# Reshaping a minibinder for a GST C-terminal domain protein

The target is a GST C-terminal domain-containing protein from Paracoccaceae: MDARINFVLTELEAPLWMAARHSFVLPEDRRHPEIKPWLKDDFRDAGQRFTRLLDGAQFLAGDTFTIADIVAGHTIGWSIVAKFDPSDELKAYLRNLSDRPAWQRARAD

The starting design is a 74-residue minibinder: MSHRERLERLLAALARGENPEEYFREYAEDTLEQIRKVRRKLGPGSGITEEEIEALQRNFDFALKVLREEAEEF

Backbone model:
Amino acid sequence: MDARINFVLTELEAPLWMAARHSFVLPEDRRHPEIKPWLKDDFRDAGQRFTRLLDGAQFLAGDTFTIADIVAGHTIGWSIVAKFDPSDELKAYLRNLSDRPAWQRARAD
Amino acid sequence: MSHRERLERLLAALARGENPEEYFREYAEDTLEQIRKVRRKLGPGSGITEEEIEALQRNFDFALKVLREEAEEF
Repeated sequence: MDARINFVLTELEAPLWMAARHSFVLPEDRRHPEIKPWLKDDFRDAGQRFTRLLDGAQFLAGDTFTIADIVAGHTIGWSIVAKFDPSDELKAYLRNLSDRPAWQRARAD
Repeated sequence: MSHRERLERLLAALARGENPEEYFREYAEDTLEQIRKVRRKLGPGSGITEEEIEALQRNFDFALKVLREEAEEF
């Protein structure tokens, strides 16, 4: 597993967690929900780096599906739920993962 | 251990070629526990509803199911 993959996944997840912290995880008197537009910018920038790292490949490791793709797919799914409006490239990557039989079975369960 | 440290442990296990399944479970379960504990803390400036929190919980639960299904036990 490439250290660049780990770094990009960390950068992609961080703005989502920070948004959650300032929306409901932190005590109310320590929340700054007004930073969310900046976190969306950060997510967009991380998404562009993710797309460049993927470089048109089907999976983060190229032609081989790995658990890194589960982490990435989960993180992109999180961005959708949080209304971070992920790019079309991120959504296409997630759609490809969602077509896998295991993902279809998990969805039906 | 902090949320970020759990994510970093998971990603480090991936980089070492270790089986990351337990690391992901720990990361996901800790995140869900923090989410569950804070429902009482929702305030007027948060911009998030209980429905949205539940959707986030379902997203984590889904990832755990995918982990099990990708392990080829079905």

The site is mostly helical. The binder's first helix lies along target Asn6 to Trp17, and its second reaches target Trp17, Phe24 and Val25. Its third runs past target Trp78, His74 and Ile70 to the stretch from Arg100 to Arg107.

All the structures and effects described here are model predictions, and none has been checked by experiment. Each round alters the running best, and its substitutions carry forward only if they improve on it.

## Round 1: H3F/A12L/Y27F/G43A

Binder His3 and Tyr27 both hydrogen-bond to target Glu13, and His3 also touches target Trp17. Binder Ala12 grazes target Asn6, while Gly43 has no regular partner. What happens when all four become more hydrophobic?

Predicted affinity falls sharply, and the model cannot place the binder with confidence. Phenylalanine cannot replace either hydrogen bond, so leaving the target's carboxylate without these partners is a plausible cause.

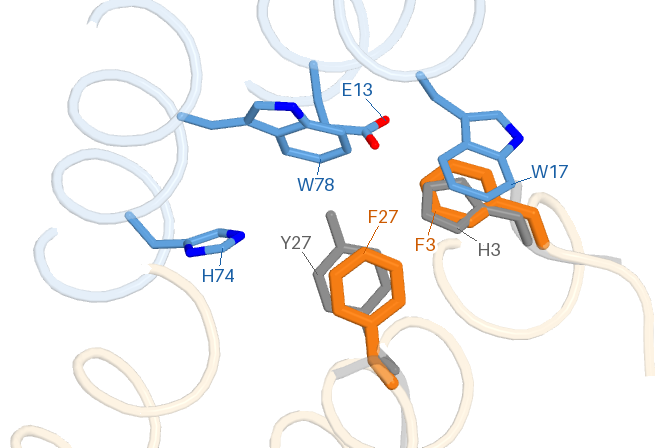
H3F and Y27F near target Glu13, Trp17, His74 and Trp78, with old side chains gray, new ones orange and target residues blue. Each close-up shows one of several predicted models, with close polar atoms joined by dashes; the text counts only contacts that most of the models share.

## Round 2: Y27F/A63G

Binder Tyr27 offers its hydroxyl to target Glu13, and Ala63 rests against target His74. What comes of trimming both?

Predicted binding is weaker. Binder Phe27 only brushes target Glu13 and His74, and Gly63 just reaches target Ile70. The lost hydrogen bond, the missing methyl group or glycine's poor helix propensity could each contribute.

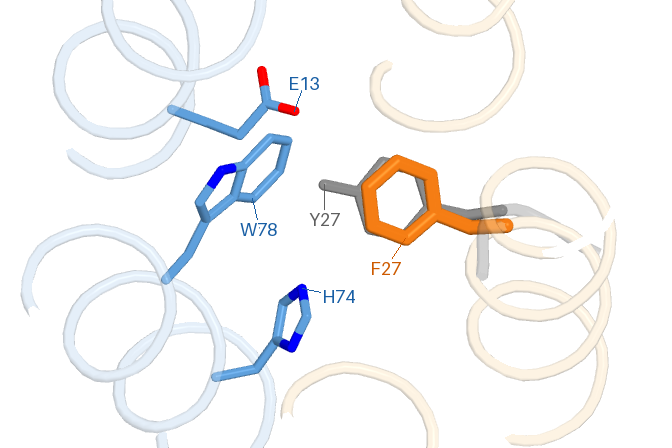
Y27F with target Glu13, His74 and Trp78.

## Round 3: N59S/V66A

Binder Asn59 hydrogen-bonds to both the backbone and side chain of target His74 and touches Gly77. Binder Val66 sits against target Ile70 and Trp103. How do shorter side chains fare here?

The pair is predicted to be very damaging. Binder Ser59 keeps only the side-chain hydrogen bond, and Ala66 loses target Ile70. Both seem too short to do the whole job.

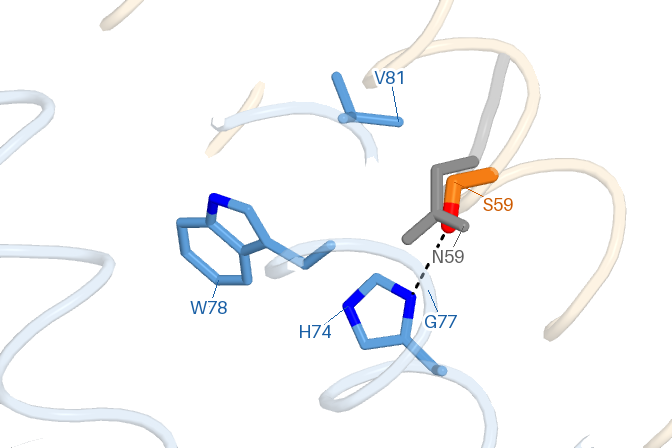
N59S beside target His74, Gly77, Trp78 and Val81.

## Round 4: H3N/L11M/F60H/R68I

Binder His3 engages target Glu13 and Trp17, Leu11 covers target Asn6, Leu9 and Thr10, and Phe60 meets target His74 and Trp78. Binder Arg68 has no lasting contact. How does the interface respond to replacing all four?

Predicted binding is much weaker. Binder Asn3 loses target Glu13, Met11 loses target Thr10, and Ile68 finds no partner. Binder His60 keeps its neighbors, but its more polar ring may suit them less. No single culprit can be isolated.

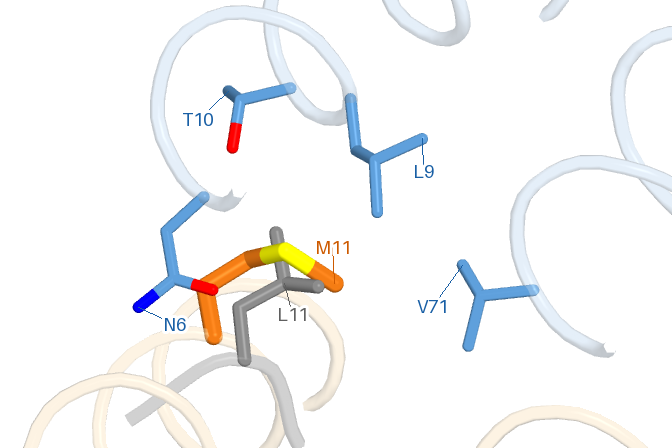
L11M among target Asn6, Leu9, Thr10 and Val71.

## Round 5: R4I/V38K

Binder Arg4 skims target Thr10, and Val38 leans on target Phe24 and Val25. What if one gives up a charge and the other gains one?

Predicted affinity is essentially unchanged, so neither substitution is kept. Binder Ile4 makes no consistent contact. Binder Lys38 touches the same residues as the valine, probably through the hydrocarbon part of its side chain.

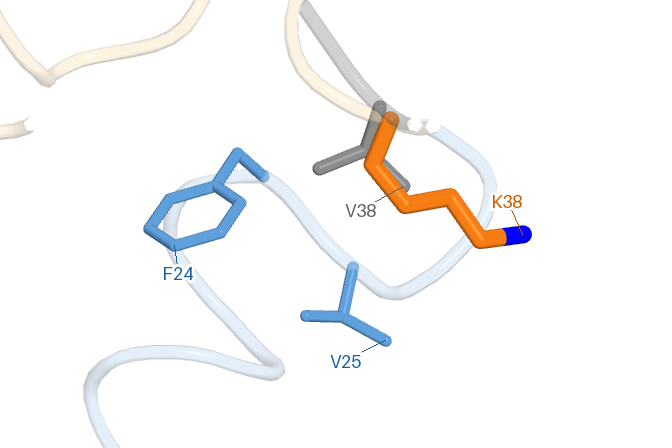
V38K next to target Phe24 and Val25.

## Round 6: K41R/V66A

Binder Lys41 lies just within reach of target Arg31, while Val66 contacts target Ile70 and Trp103. What do arginine and alanine bring?

Predicted affinity falls. Binder Arg41 has no stable contact, and Ala66 again loses target Ile70, the likelier cause. The steeper drop in round 3 suggests that N59S carried a cost of its own.

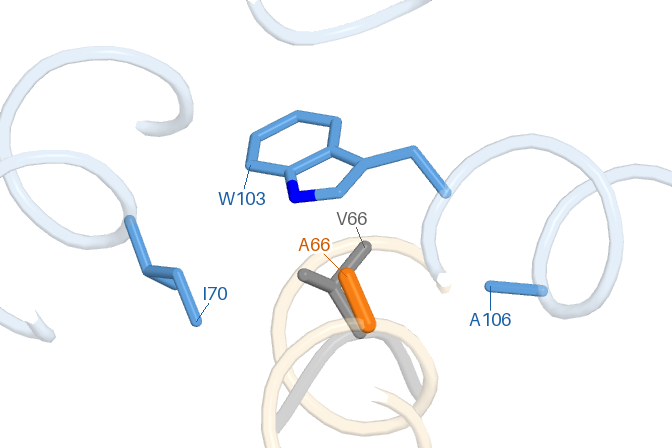
V66A with target Ile70, Trp103 and Ala106.

## Round 7: I48V/L67I

Binder Ile48, in a loop, touches target Ser23 and Phe24. Binder Leu67 lies against target Ile67 and Ile70. Do two conservative swaps matter?

Predicted binding is stronger, and this design becomes the running best. Binder Val48 loses its steady contacts and binder Ile67 retains only target Ile70, while binder Gln34 picks up target Val25. These contacts do not readily explain the gain.

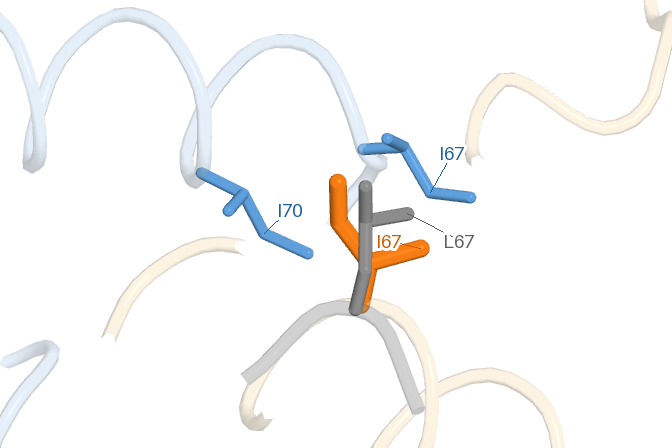
Binder L67I facing target Ile67 and Ile70.

## Round 8: L14K/A15V/P20M/F62Y

Binder Leu14 touches target Met1 and Ile67, Pro20 shares that isoleucine, and Ala15 grazes target Met1 and Asn6. Binder Phe62 spans target Trp103, Ala106 and Arg107. What follows from changing both patches?

The set is predicted to be damaging, even though binder Tyr62 adds hydrogen bonds to target Arg107 and the Trp103 backbone. Binder Met20 still meets target Ile67, and Val15 has no regular partner. Binder Lys14 trades target Met1 for Thr66, and its charge beside hydrophobic target Ile67 may offset the new bonds.

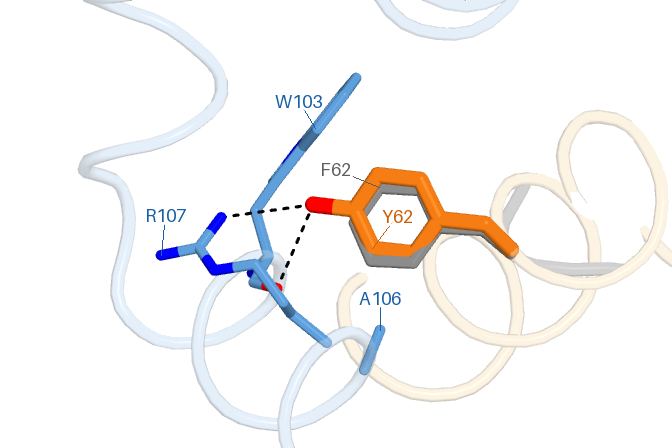
F62Y against target Trp103, Ala106 and Arg107.

## Round 9: F60H/A63K

Binder Phe60 and Ala63 both press on target His74, with Phe60 also touching target Trp78. How are polar side chains received here?

Predicted affinity drops steeply, and no reliable binding arrangement emerges. A long, charged lysine probably fits poorly in alanine's place, though F60H was also part of the large decline in round 4.

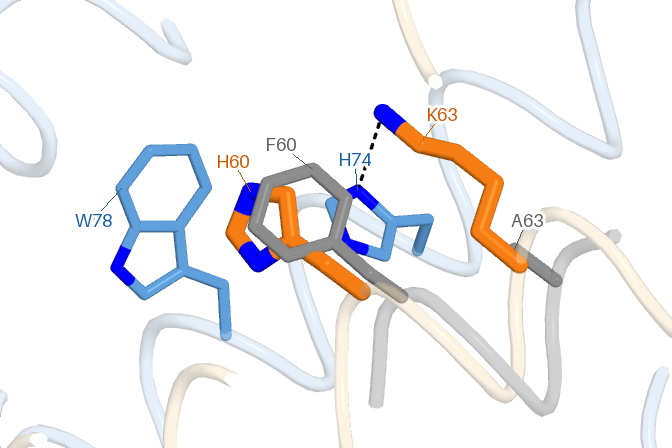
F60H and A63K near target His74 and Trp78.

## Round 10: N59E/V66L

Binder Asn59 hydrogen-bonds to target His74, and Val66 nestles against target Ile70 and Trp103. What is the effect of lengthening both?

Predicted binding is far weaker. Binder Glu59 touches target Gly77 but loses the hydrogen bonds; unlike asparagine, a charged glutamate cannot act as a donor. Binder Leu66 adds target Ala102 and Ala106, but may crowd binder Glu69, which no longer nestles against target Arg105 and Ala106.

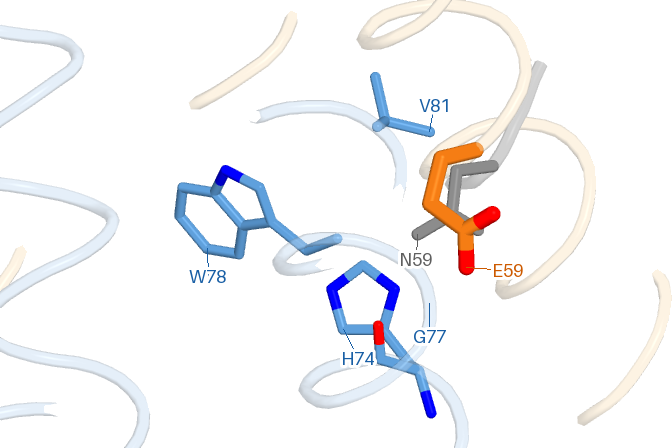
N59E alongside target His74, Gly77, Trp78 and Val81.

## Round 11: R4L/R40Q/I53T/A63M

Binder Arg4 and Arg40 only brush target Thr10 and Arg31, respectively. Binder Ile53 contacts target Phe24, and Ala63 contacts target His74. Where does replacing these four lead?

Predicted affinity falls a long way. Binder Leu4 and Gln40 have no steady partners, and Thr53 stays on target Phe24. Binder Met63 reaches target Ile70, His74 and Trp103, yet Asn59 loses its bond to the target backbone, hinting that the extra bulk shifts the helix.

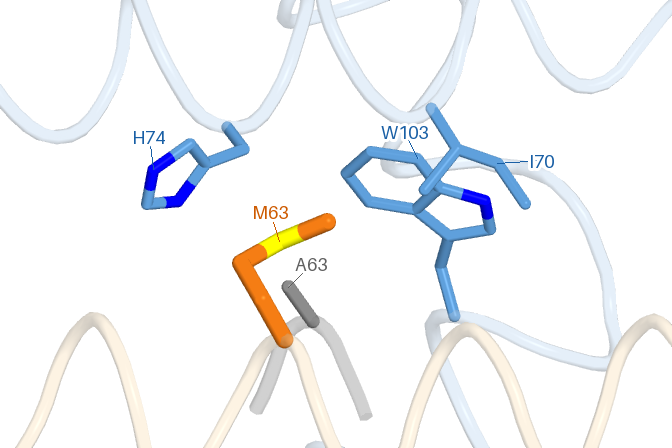
A63M among target Ile70, His74 and Trp103.

## Round 12: E52L/A63M

In the running best, binder Glu52 lies against target Phe24, with Ala63 on target His74. What do leucine and methionine do in their places?

Together they are predicted to be highly damaging. Binder Leu52 extends to target Val81 and Ala82, and Met63 spreads as before, while Asn59 slips off target Gly77. A63M is common to this round and the previous one, making it the main suspect.

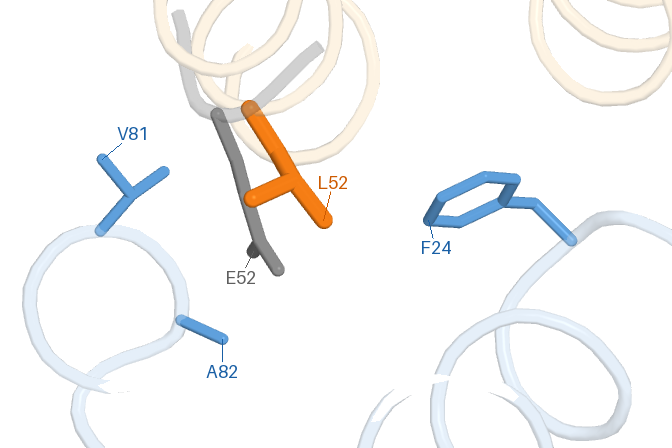
E52L with target Phe24, Val81 and Ala82.

## Round 13: L10M/A63L

Binder Leu10 now only skims target Val71, and Ala63 abuts target His74. How do methionine and leucine compare?

Predicted binding is again much weaker. Binder Met10 makes no lasting contact, and Leu63 touches target His74 as Asn59 loses target Gly77. Taken with the glycine, lysine and methionine variants, this suggests a space at position 63 that is sized for a methyl group.

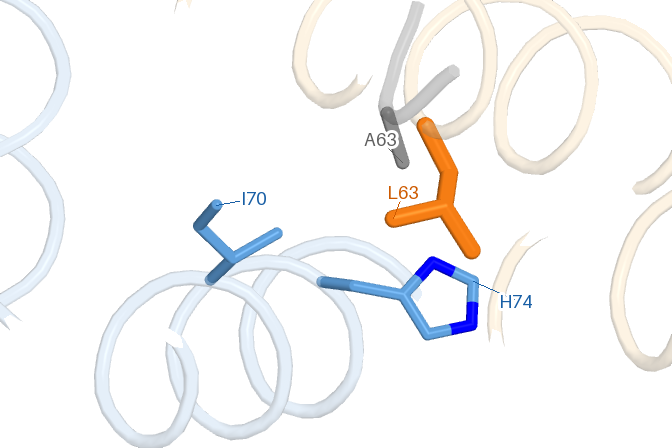
A63L beside target Ile70 and His74.

## Round 14: N59S/V66I

Binder Asn59 holds target His74 through hydrogen bonds, and Val66 meets target Ile70 and Trp103. What happens when the first shrinks and the second grows?

Predicted affinity falls sharply. Binder Ile66 keeps the valine's partners, but Ser59 forms no hydrogen bond and only grazes its surroundings. That loss is the more apparent explanation, although a cost from isoleucine cannot be excluded.

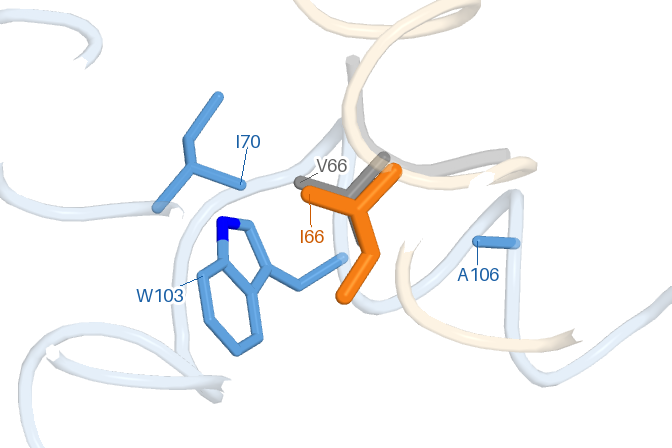
V66I with target Ile70, Trp103 and Ala106.

## Round 15: I35F/F62L

Binder Ile35 touches target Ala20 and Phe24, while Phe62 covers target Trp103, Ala106 and Arg107. What comes of adding one aromatic ring and removing another?

The exchange is predicted to be tolerated, with no clear gain, and is not kept. Binder Phe35 has the same partners as the isoleucine, and Leu62 loses target Trp103. Both changes may be neutral, or their effects may cancel.

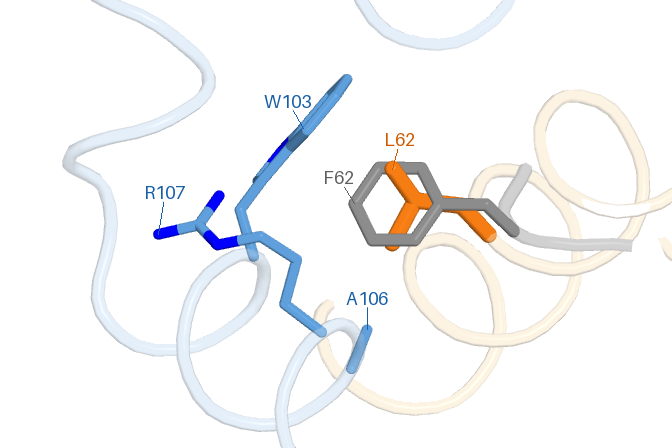
F62L near target Trp103, Ala106 and Arg107.

## Round 16: F62M/E70M

Binder Glu70 forms a salt bridge with target Arg100, hydrogen-bonds to Trp103 and touches Phe65, Ile70 and Ala102. Binder Phe62 also contacts target Trp103. How does methionine serve at both positions?

Predicted binding is weaker. Binder Met62 preserves the phenylalanine's contacts, whereas Met70 settles against target Phe65, Thr66, Ile67 and Ile70. That packing probably fails to repay the lost salt bridge and hydrogen bond.

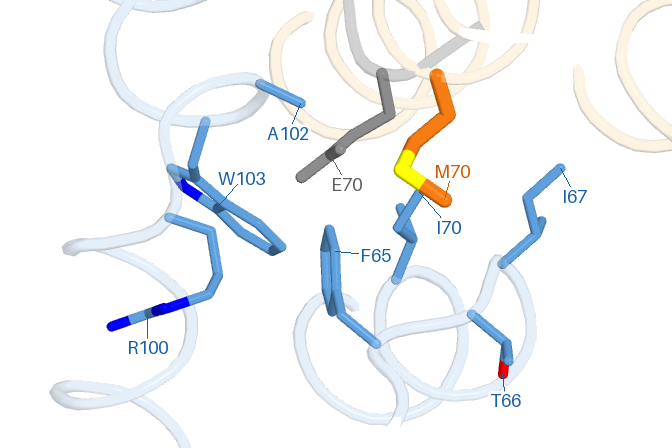
E70M amid target Phe65, Thr66, Ile67, Ile70, Arg100, Ala102 and Trp103.

## Round 17: V38A/S46A

Binder Val38 now touches target Val25, and Ser46, in the loop, has no regular partner. What does alanine do at each?

Predicted affinity rises, giving a new running best. Binder Ala38 contacts both target Phe24 and Val25, and Ala46 brushes target Ser23 and Arg31. Binder Gly47 gains a backbone-to-backbone hydrogen bond with target Ser23, and Glu52 regains a salt bridge with target Lys83. The smaller side chains may let this end sit closer, though neither can be credited alone.

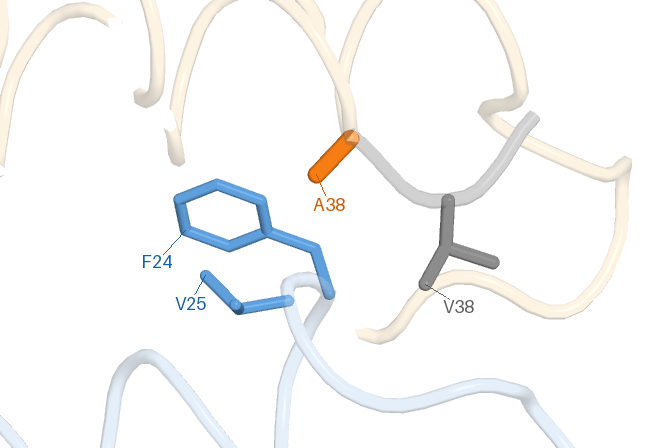
V38A by target Phe24 and Val25, with the old binder overlaid on the new pose.

## Round 18: N59E/V66L

Binder Asn59 still hydrogen-bonds to target His74, and Val66 still contacts target Ile70 and Trp103. How does the round 10 pair behave in this background?

Predicted affinity falls, though less steeply than before. Binder Glu59 now forms a salt bridge with target Arg107, which may soften the loss of the His74 bonds. Binder Leu66 again reaches further, while Glu69 loses packing against target Ala102 and Arg105.

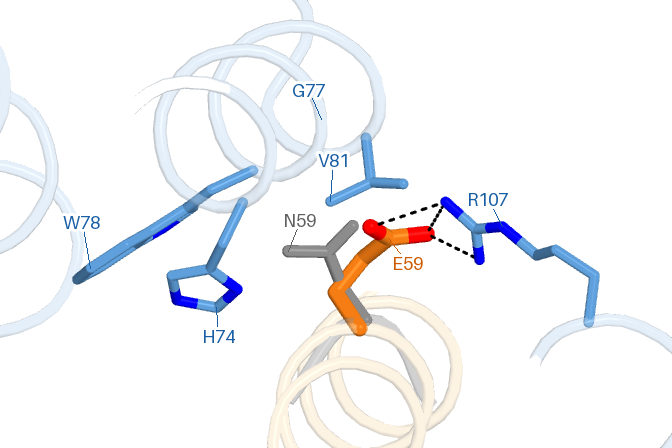
N59E with target His74, Gly77, Trp78, Val81 and Arg107.

## Round 19: L7F/E8Q/I35F/Q57E

Binder Leu7 rests on target Glu13 and Ile35 on target Phe24, while binder Glu8 and Gln57 lack steady contacts. What do two rings and a relocated charge change?

The combination is predicted to be advantageous and becomes the running best. Binder Phe7 spans target Leu9, Glu13 and Val71, Gln8 hydrogen-bonds to target Thr10, and Glu57 remains unengaged. Binder Phe35 covers target Trp17, Ala20, Phe24 and Val25, although Gly47 loses its hydrogen bond. Broader hydrophobic coverage is a plausible reason, but I35F brought no net gain alongside F62L and cannot claim the credit.

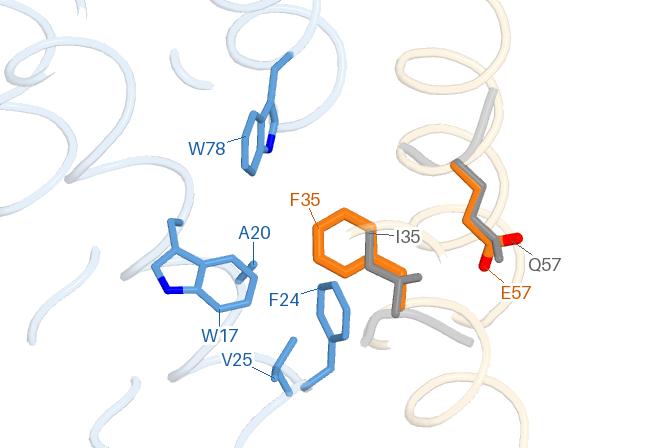
I35F and Q57E with target Trp17, Ala20, Phe24, Val25 and Trp78.

## The resulting design

The overall best carries L7F/E8Q/I35F/V38A/S46A/I48V/Q57E/L67I. Its interface is modelled with confidence, and its predicted binding is much stronger than the starting design's.

Its sequence is: MSHRERFQRLLAALARGENPEEYFREYAEDTLEQFRKARRKLGPGAGVTEEEIEALERNFDFALKVIREEAEEF

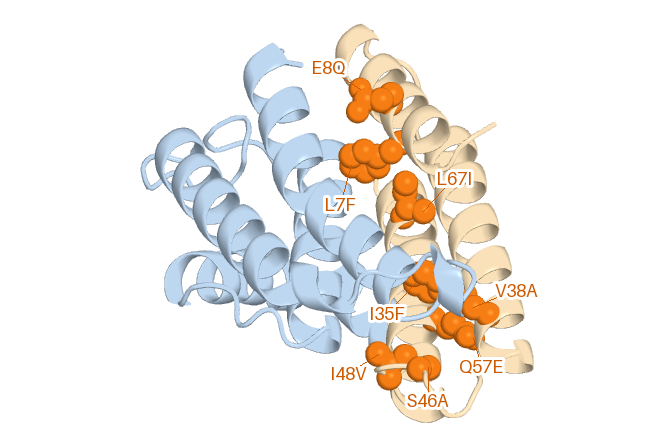
The final complex, with the target pale blue, the binder pale orange and side chains that differ from the start as orange spheres.

## What this target wants

The predictions favor preserving the core of the binder's third helix: asparagine at 59 to hydrogen-bond with target His74, phenylalanine at 60 against target Trp78, alanine at 63, and valine at 66 against target Ile70 and Trp103. They also favor glutamate at binder position 70 for target Arg100 and Trp103, and hydrogen-bond donors at 3 and 27 for target Glu13. Binder position 62 appears to accept leucine as well as phenylalanine.

Predicted gains come from around that core: aromatic rings at binder positions 7 and 35, small residues at 38 and 46, and the valine and isoleucine pair at 48 and 67. Since substitutions always came in groups, these individual preferences remain inferences.

The predictions argue against resizing binder residues 63 or 66, giving up polar anchors for extra packing, and placing a charge at binder position 14. Around target His74 especially, a side chain that touches more of the surface often comes with weaker predicted binding.